The binder covers a patch of bacterial 7,8-dihydroneopterin aldolase made of a helix bearing small and aliphatic side chains, strands carrying a tyrosine and a glutamate, and loops that present phenylalanine, proline and glycine. The binder is a nanobody, and residues are numbered sequentially along each chain, not by an antibody scheme.

Target: MGVIEIEGMHFYAYHGHFEAERLVGNEFSIDVVLETDCAAASVSDDLSDALNYQVVYDIIKKEMQVKSCLLEHVARRILHALSAEFPSIQKAKIKVSKLNPPMGGEIEKVSVTLSL

Starting nanobody: QVQLQESGGGLVQAGGSLRLSCAAAGRLSDNNIVGWFRQAPGKEREFVGTMRLRGGRTYYADSVKGRFIISRDNAKNTVYLQMNSLKPEDTAVYYCAALVASGPHSPPELYWGQGTQVTVSS

Co-folded model of the target and the binder:
């Protein structure tokens, strides 16, 4: 078993409960942690034996383009999409962060972390 | 409360440039995002671009990317939209808007300017 991490994936997206947020958009950051069997790739040194990081990124990018009201919903959609594409994933964890949220106070980010 | 006033619109030939100004009454907060939108006759209001005031990061619609530049003058409490290589399809009323964060008695809201007409002749 190995762990693959893709961290700091930055997106401009339009998720939010309030209409003003969905019109203006905001910056988001995505981190994923995927537990999968890396044994074949670690021995063969063959790209075809490894989980394709570009496909992971492209799936996340696609889901970030679809508006959601809640960060929990975005996170769940991404986890389901990754699990469907990569049945070999044993465990998946995602952190979805909305940067500089339009909340009272000085807040750097609000994050939701979900696991499958 | 934020009051916004656009200026700088007018008539320009295709290929030309204009700079729009969005002046705010009162000081804009670093938590604010200032956006530019446009609306052509008979069409929905369209996103043009935004600037987050903290750090000055900008984002643009694909249709204007590379031609339009958002900037600010913090001393004058003003945000600009520099429009280059203008095309007839850029003809619209241009609006600036500020996203103001939640307060004790209000959700986050957009405050809109009155709009300024830009007409690009072929």
């Amino acid at each position: 078993m190995g762990v693959i991490e893709i961290e700091g994936m930055h997106f401009y997206a339009y998720h939010g409960h309030f209409e003003a947020e969905r019109l203006v958009g905001n910056e988001f950051s995505i981190d994923v942690v995927l537990e999968t069997d890396c044994a074949a790739a670690s021995v063969s040194d063959d790209l075809s034996d490894a989980l394709n990081y570009q496909v992971v990124y492209d799936i996340i990018k696609k889901e970030m383009q679809v508006k959601s009201c809640l960060l929990e919903h975005v996170a769940r959609r991404i986890l389901h999409a990754l699990s469907a594409e990569f049945p070999s994933i044993q465990k998946a964890k995602i952190k979805v962060s909305k940067l500089n949220p339009p909340m009272g106070g000085e807040i750097e980010k609000v994050s939701v972390t979900l696991s499958l | 409360q934020v009051q916004l006033q656009e200026s700088g619109g007018g008539l320009v030939q295709a290929g030309g440039s204009l700079r729009l100004s969005c002046a705010a009454a009162g000081r804009l907060s670093d938590n604010n995002i200032v956006g530019w939108f446009r609306q052509a006759p008979g069409k929905e209001r369209e996103f043009v671009g935004t600037m987050r005031l903290r750090g000055g990061r900008t984002y643009y619609a694909d249709s204007v990317k590379g031609r339009f530049i958002i900037s600010r003058d913090n001393a004058k409490n003003t945000v600009y939209l520099q429009m280059n290589s203008l095309k007839p399809e850029d003809t619209a009323v241009y609006y600036c808007a500020a996203l103001v964060a939640s307060g004790p008695h209000s959700p986050p809201e957009l405050y809109w300017g009155q709009g300024t007409q830009v007409t690009v002749s072929s």

Every structure here is computed, and every binding outcome is inferred from those structures without measurement. Each round mutates the best design so far, called the reference, and is compared with it.

## Round 1

What does p.Arg52Glu + p.Leu110Arg do to the starting nanobody?

The pair is predicted to weaken binding greatly, leaving no reliable bound arrangement. In the reference, CDR2 Arg52 forms a salt bridge with target Glu27 and rests against Asn100, while CDR3 Leu110 covers target Ala20, Leu23 and Val24. Glutamate could repel Glu27, and arginine would bring charge onto a nonpolar helix face. Either could be responsible.

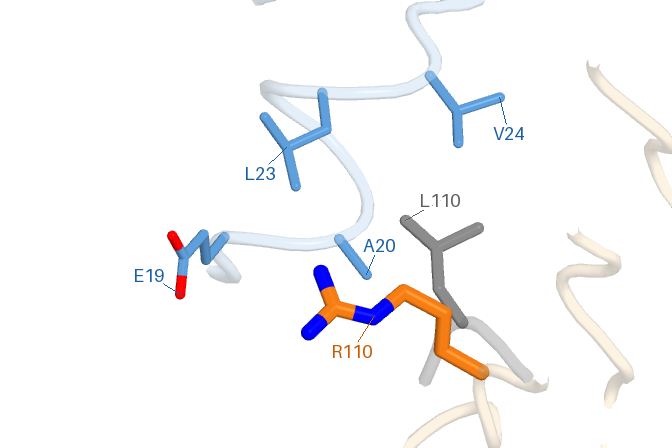
p.Leu110Arg, laid onto the earlier design's pose, near target Glu19, Ala20, Leu23 and Val24, with the old side chain gray, the new one orange and target residues blue. Throughout, dashed lines are the polar contacts of just the one model drawn; the text counts only contacts that most of the models share.

## Round 2

How does p.Arg57Leu + p.Pro108Phe fare?

Predicted binding weakens sharply, and the model cannot place the nanobody with confidence. Leucine cannot keep the salt bridge from CDR2 Arg57 to target Glu27. Phenylalanine may be too bulky where CDR3 Pro108 sits against target Phe18 and Pro102. The two effects cannot be separated.

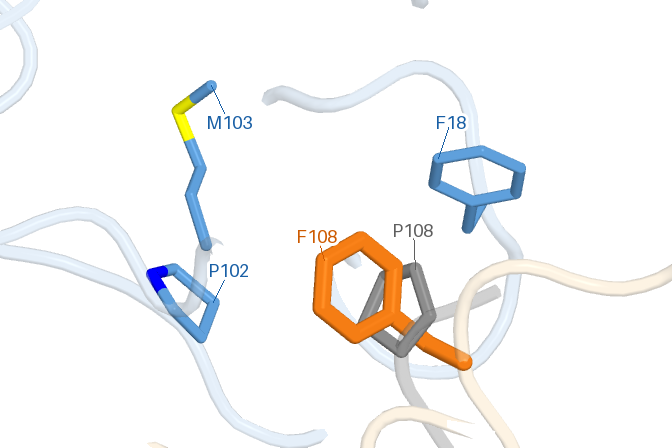
p.Pro108Phe near target Phe18, Pro102 and Met103.

## Round 3

What follows from p.Ser102Ile + p.Pro108Ile, both in CDR3?

Binding is predicted to stay about the same, so the reference stands. Binder Ser102 hydrogen-bonds to the backbone of target Pro102 and Gly104, whereas Ile102 makes no lasting contact. Ile108 keeps proline's partners, target Phe18 and Pro102, and adds Glu21. Elsewhere, binder Arg52 trades target Asn100 for Asn26, binder Arg54 reaches target Glu106, and binder Ala101 leaves target Pro102. Gains and losses may roughly cancel.

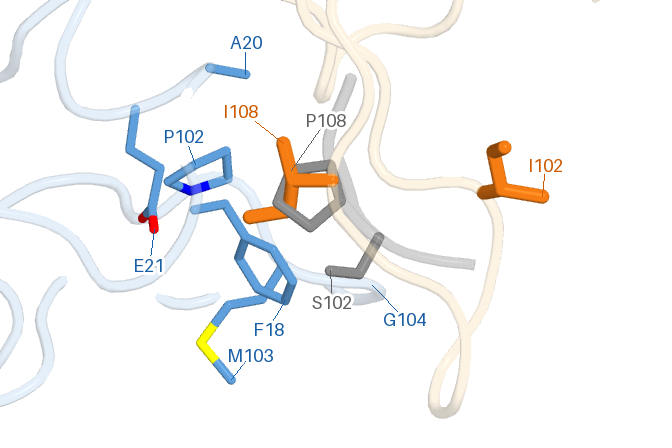
p.Ser102Ile + p.Pro108Ile near target Phe18, Glu21, Pro102 and Gly104.

## Round 4

What is the effect of p.Ile33Asn in CDR1?

This mutation is predicted to weaken binding, and no dependable complex emerges. Binder Ile33 lies against target Val24. A polar amide is probably a poor replacement beside that hydrocarbon side chain.

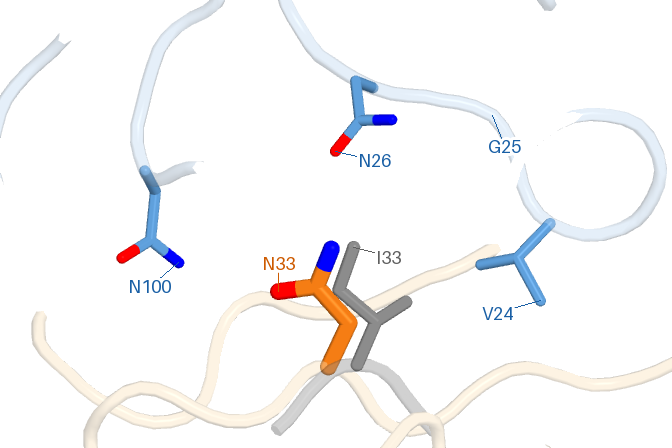
p.Ile33Asn near target Val24, Gly25 and Asn26.

## Round 5

How does the interface respond to p.Arg52Val?

It is predicted to strengthen binding greatly and becomes the reference. Binder Val52 gives up arginine's salt bridge and its contact with target Asn100, but still lies against target Glu27. Binder Ile33 now reaches target Asn26, and binder Thr50 settles against target Tyr12 and Val24, although binder Ala101 loses target Met103. A compact side chain may let its neighbors fit more closely, while binder Arg57 remains available to pair with Glu27.

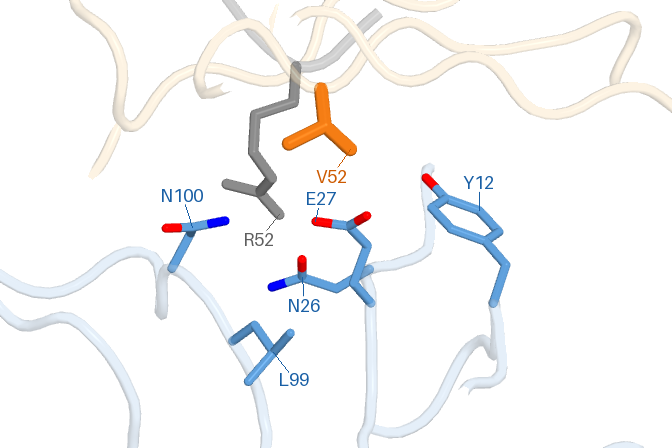
p.Arg52Val near target Tyr12, Asn26, Glu27 and Asn100.

## Round 6

What happens when p.Arg54Lys + p.Leu110Val is added?

The pair is predicted to strengthen binding, and both mutations join Val52 in the reference. CDR2 Arg54 hydrogen-bonds to target Asn100, which Lys54 only grazes. Binder Val110 keeps target Ala20 and Val24 but releases Leu23, now met by framework Trp112.

Binder Ser102 gains a hydrogen bond to the backbone of target Pro102 and loses one to Gly104. Binder Thr50 leaves target Val24, and binder Leu99 leaves target Pro102. The smaller valine may let the helix sit differently, but neither mutation can take the credit alone.

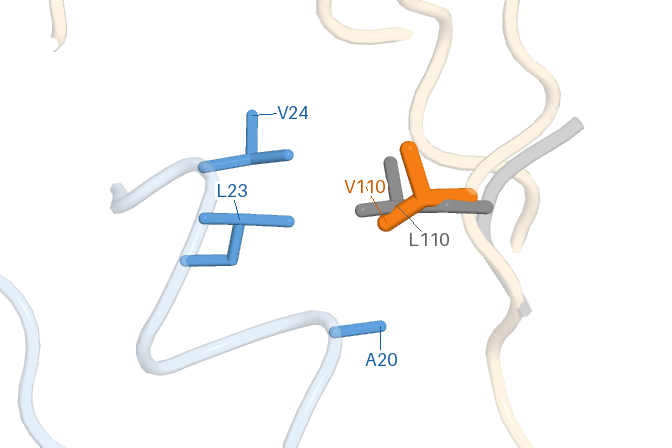
p.Leu110Val near target Ala20, Leu23 and Val24.

## Round 7

Where does p.Val52Lys + p.Ala101Glu lead?

A large weakening of binding is predicted, with no trustworthy placement of the nanobody. Binder Val52, against target Glu27, becomes long and positive again, like the arginine it replaced. CDR3 Ala101, against target Pro102, becomes larger and charged beside a nonpolar ring. Both are plausible liabilities.

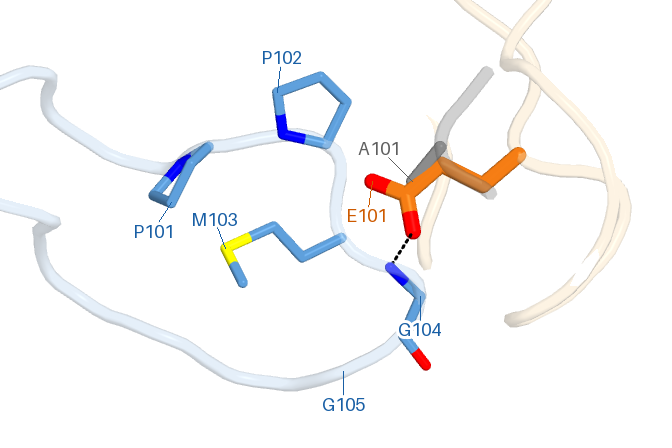
p.Ala101Glu near target Pro102, Met103 and Gly104.

## Round 8

What comes of p.Arg57Lys + p.Tyr59Trp in CDR2?

Together they are predicted to weaken binding. Binder Lys57 keeps the salt bridge to target Glu27 and also leans on it. Trp59 retains tyrosine's packing with target Tyr12 and Glu27 and extends to His10 and Phe11, but loses the hydrogen bond to Glu27.

Although binder Leu99 regains target Pro102, binder Val52 leaves Glu27, and framework Phe37 and Trp112 leave target Leu23. Broader local contact seems to come at the expense of the overall fit.

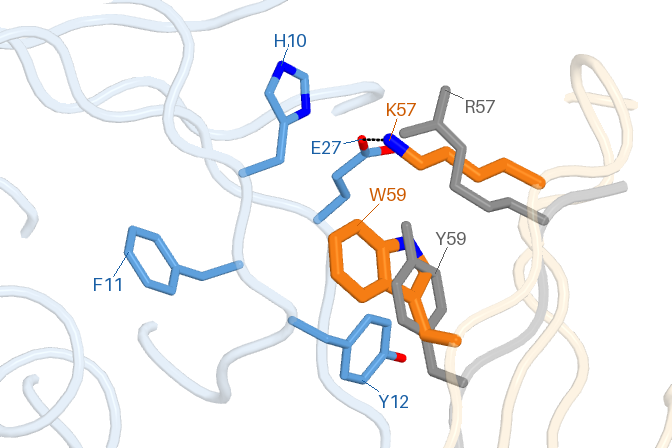
p.Arg57Lys + p.Tyr59Trp near target His10, Phe11, Tyr12 and Glu27.

## Round 9

What about p.Tyr59Ser?

Binding is predicted to weaken greatly. Binder Ser59 still touches target Tyr12 but loses both the packing and the hydrogen bond with Glu27. Across the interface, binder Ser102 loses its hydrogen bonds to target Pro102. Tyrosine's ring apparently spans Tyr12 and Glu27 and positions a hydroxyl where serine cannot reach.

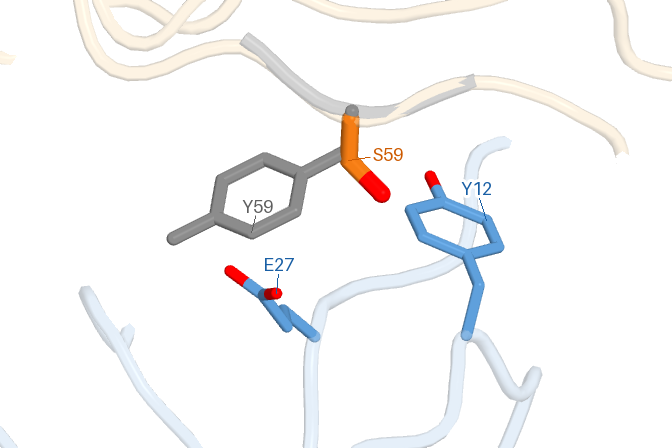
p.Tyr59Ser near target Tyr12 and Glu27, with the old binder laid onto the new pose.

## Round 10

How does p.Lys54Leu compare with the reference?

The prediction is weaker binding. At this CDR2 position, both lysine and leucine merely brush target Asn100, so the contacts do not explain the result. A polar side chain may simply suit the edge of the interface better.

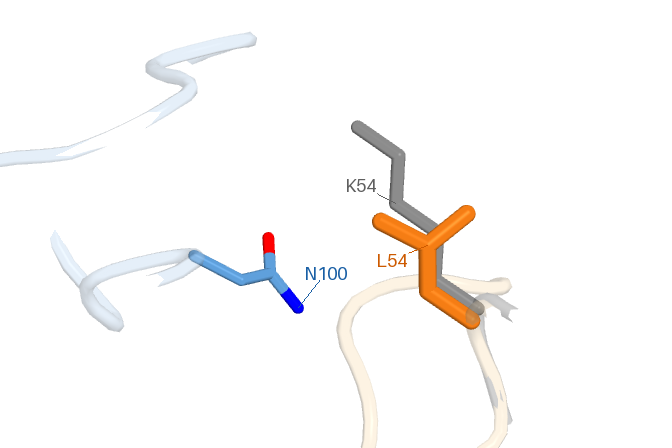
p.Lys54Leu near target Asn100.

## Round 11

What does p.Pro108Gly change?

It is predicted to weaken binding severely, and the bound arrangement becomes uncertain. Glycine removes the binder ring that meets target Phe18 and Pro102, and makes CDR3 more flexible. Since isoleucine is tolerated here as part of round 3, lost nonpolar bulk may matter as well as lost rigidity.

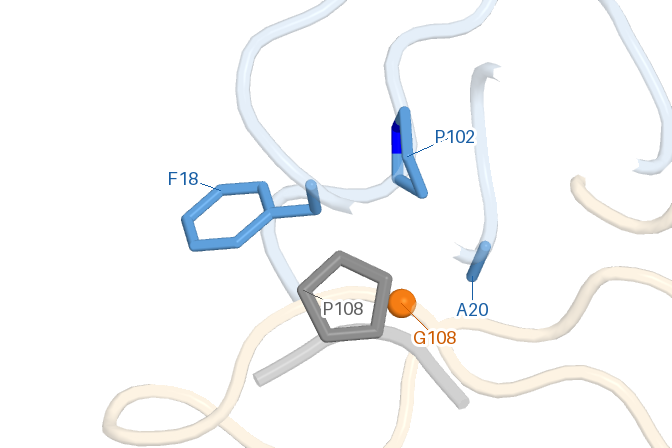
p.Pro108Gly near target Phe18, Ala20 and Pro102.

## Round 12

What results from p.Glu109Leu in CDR3?

Much weaker binding is predicted. Either side chain only skims target Ala20, so direct contact offers little explanation. Binder Arg57 gains a hydrogen bond to target His10 and binder Pro108 reaches Ala20, but binder Phe37 loses target Leu23 and binder Ser102 loses its hydrogen bonds to target Pro102. The mutation may act through the shape of the loop.

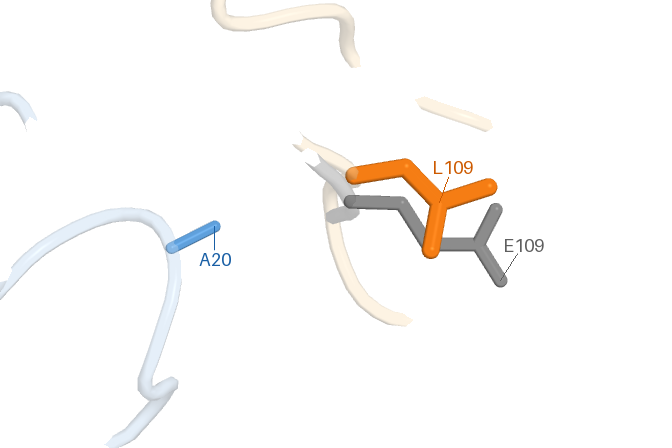
p.Glu109Leu near target Ala20.

## Round 13

How does p.Arg57Lys + p.Leu99Ile turn out?

These chemically conservative swaps are predicted to weaken binding greatly. Binder Lys57 preserves the salt bridge to target Glu27, and CDR3 Ile99 keeps target Ala20 and Val24 while adding Pro102. Yet binder Val52 leaves Glu27, and binder Phe37 and Trp112 leave target Leu23. The same losses occur in round 8, which casts suspicion on the shared Lys57, though it is never tested alone.

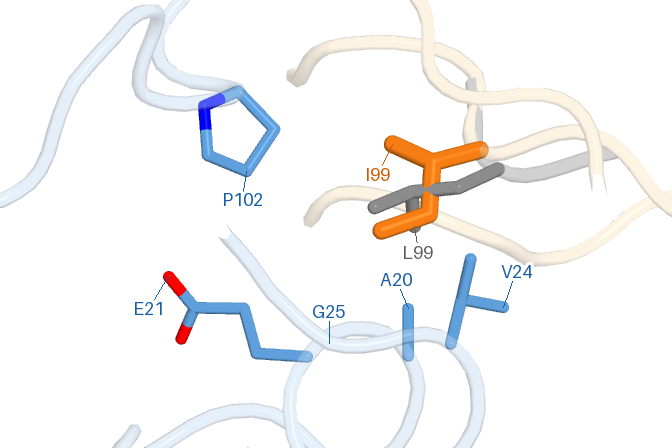
p.Leu99Ile near target Ala20, Val24 and Pro102.

## Round 14

What is the outcome of p.Ala101Tyr?

Predicted binding becomes far weaker. Binder Tyr101 contacts target Pro102 as alanine does, but the neighboring binder Ser102 loses its hydrogen bonds to that proline's backbone. The large ring probably keeps the two loops from sitting closely together.

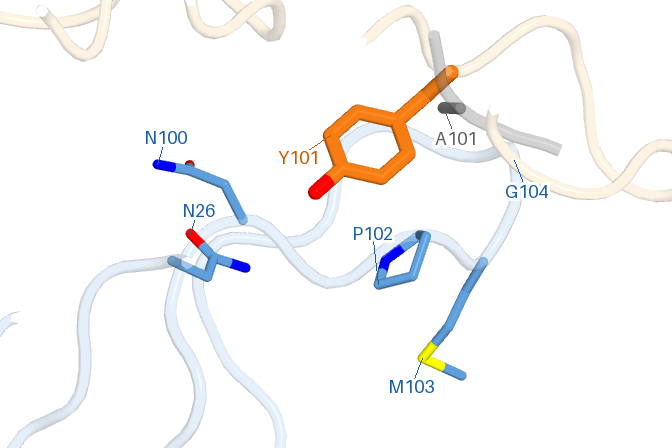
p.Ala101Tyr near target Asn100, Pro102, Met103 and Gly104.

## Round 15

What does p.Thr50Ile do in CDR2?

This change is predicted to weaken binding. Binder Ile50 still rests on target Tyr12 but lacks the hydroxyl through which threonine hydrogen-bonds to it. Framework Phe47 also loses target Tyr14. Packing alone seems not to replace the polar interaction.

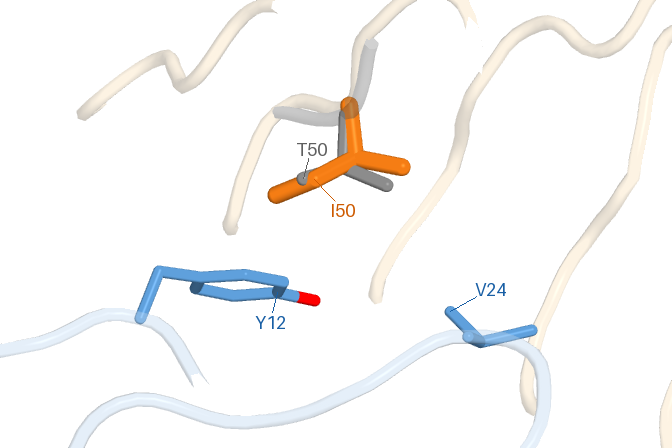
p.Thr50Ile near target Tyr12 and Val24.

## Round 16

How does the design respond to p.Ile33Thr + p.Glu109Gln?

The model predicts weaker binding. Binder Thr33 keeps target Val24 but loses isoleucine's contact with Asn26. Binder Gln109, like glutamate, hardly reaches target Ala20, and binder Val110 picks up target Leu23. Rounds 4 and 12 show that both positions are sensitive, so either mutation could contribute.

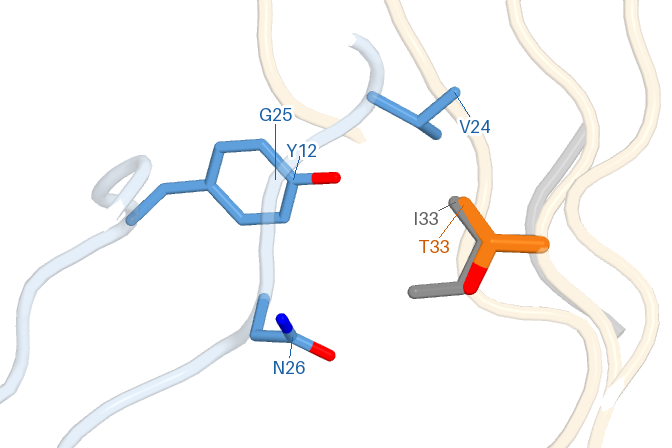
p.Ile33Thr near target Tyr12, Val24, Gly25 and Asn26.

## What this target wants

The best design comes from round 6 and carries p.Arg52Val + p.Arg54Lys + p.Leu110Val. It is predicted to bind far more strongly than the starting nanobody, with moderate confidence in the modelled interface.

Final nanobody: QVQLQESGGGLVQAGGSLRLSCAAAGRLSDNNIVGWFRQAPGKEREFVGTMVLKGGRTYYADSVKGRFIISRDNAKNTVYLQMNSLKPEDTAVYYCAALVASGPHSPPEVYWGQGTQVTVSS

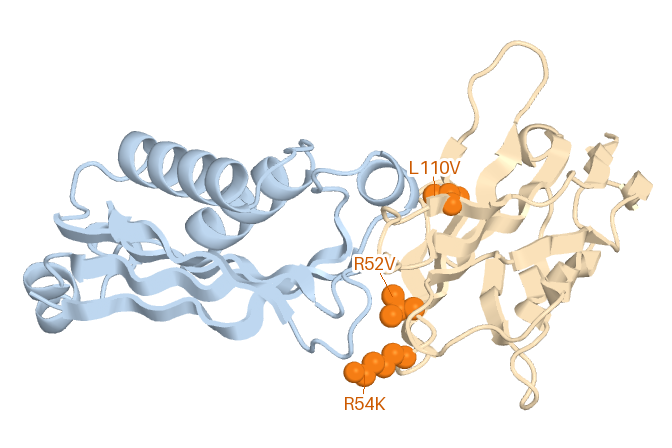
The whole final complex, with the target pale blue, the binder pale orange and side chains that differ from the start shown as orange spheres.

Over the target helix at Ala20, Leu23 and Val24, the predictions favor nonpolar cover from binder Ile33, Phe37, Leu99, Val110 and Trp112. At target Tyr12 and Glu27, they favor a compact Val52 alongside specific polar partners: the hydroxyl of Thr50, the charge of Arg57, and the ring and hydroxyl of Tyr59. Framework Phe47 adds contact with target Tyr12 and Tyr14.

Against target Phe18 and Pro102, the favored CDR3 has a small Ala101 and prolines at 107 and 108. Its Ser102 hydrogen-bonds to the target backbone, though round 3 suggests that this loss can be offset.

The predictions argue against long charged side chains at binder position 52, polar ones at 33, bulk at 101, serine at 59, isoleucine at 50 and glycine at 108. They also disfavor leucine in place of Lys54 or Glu109, even though both positions scarcely touch the target.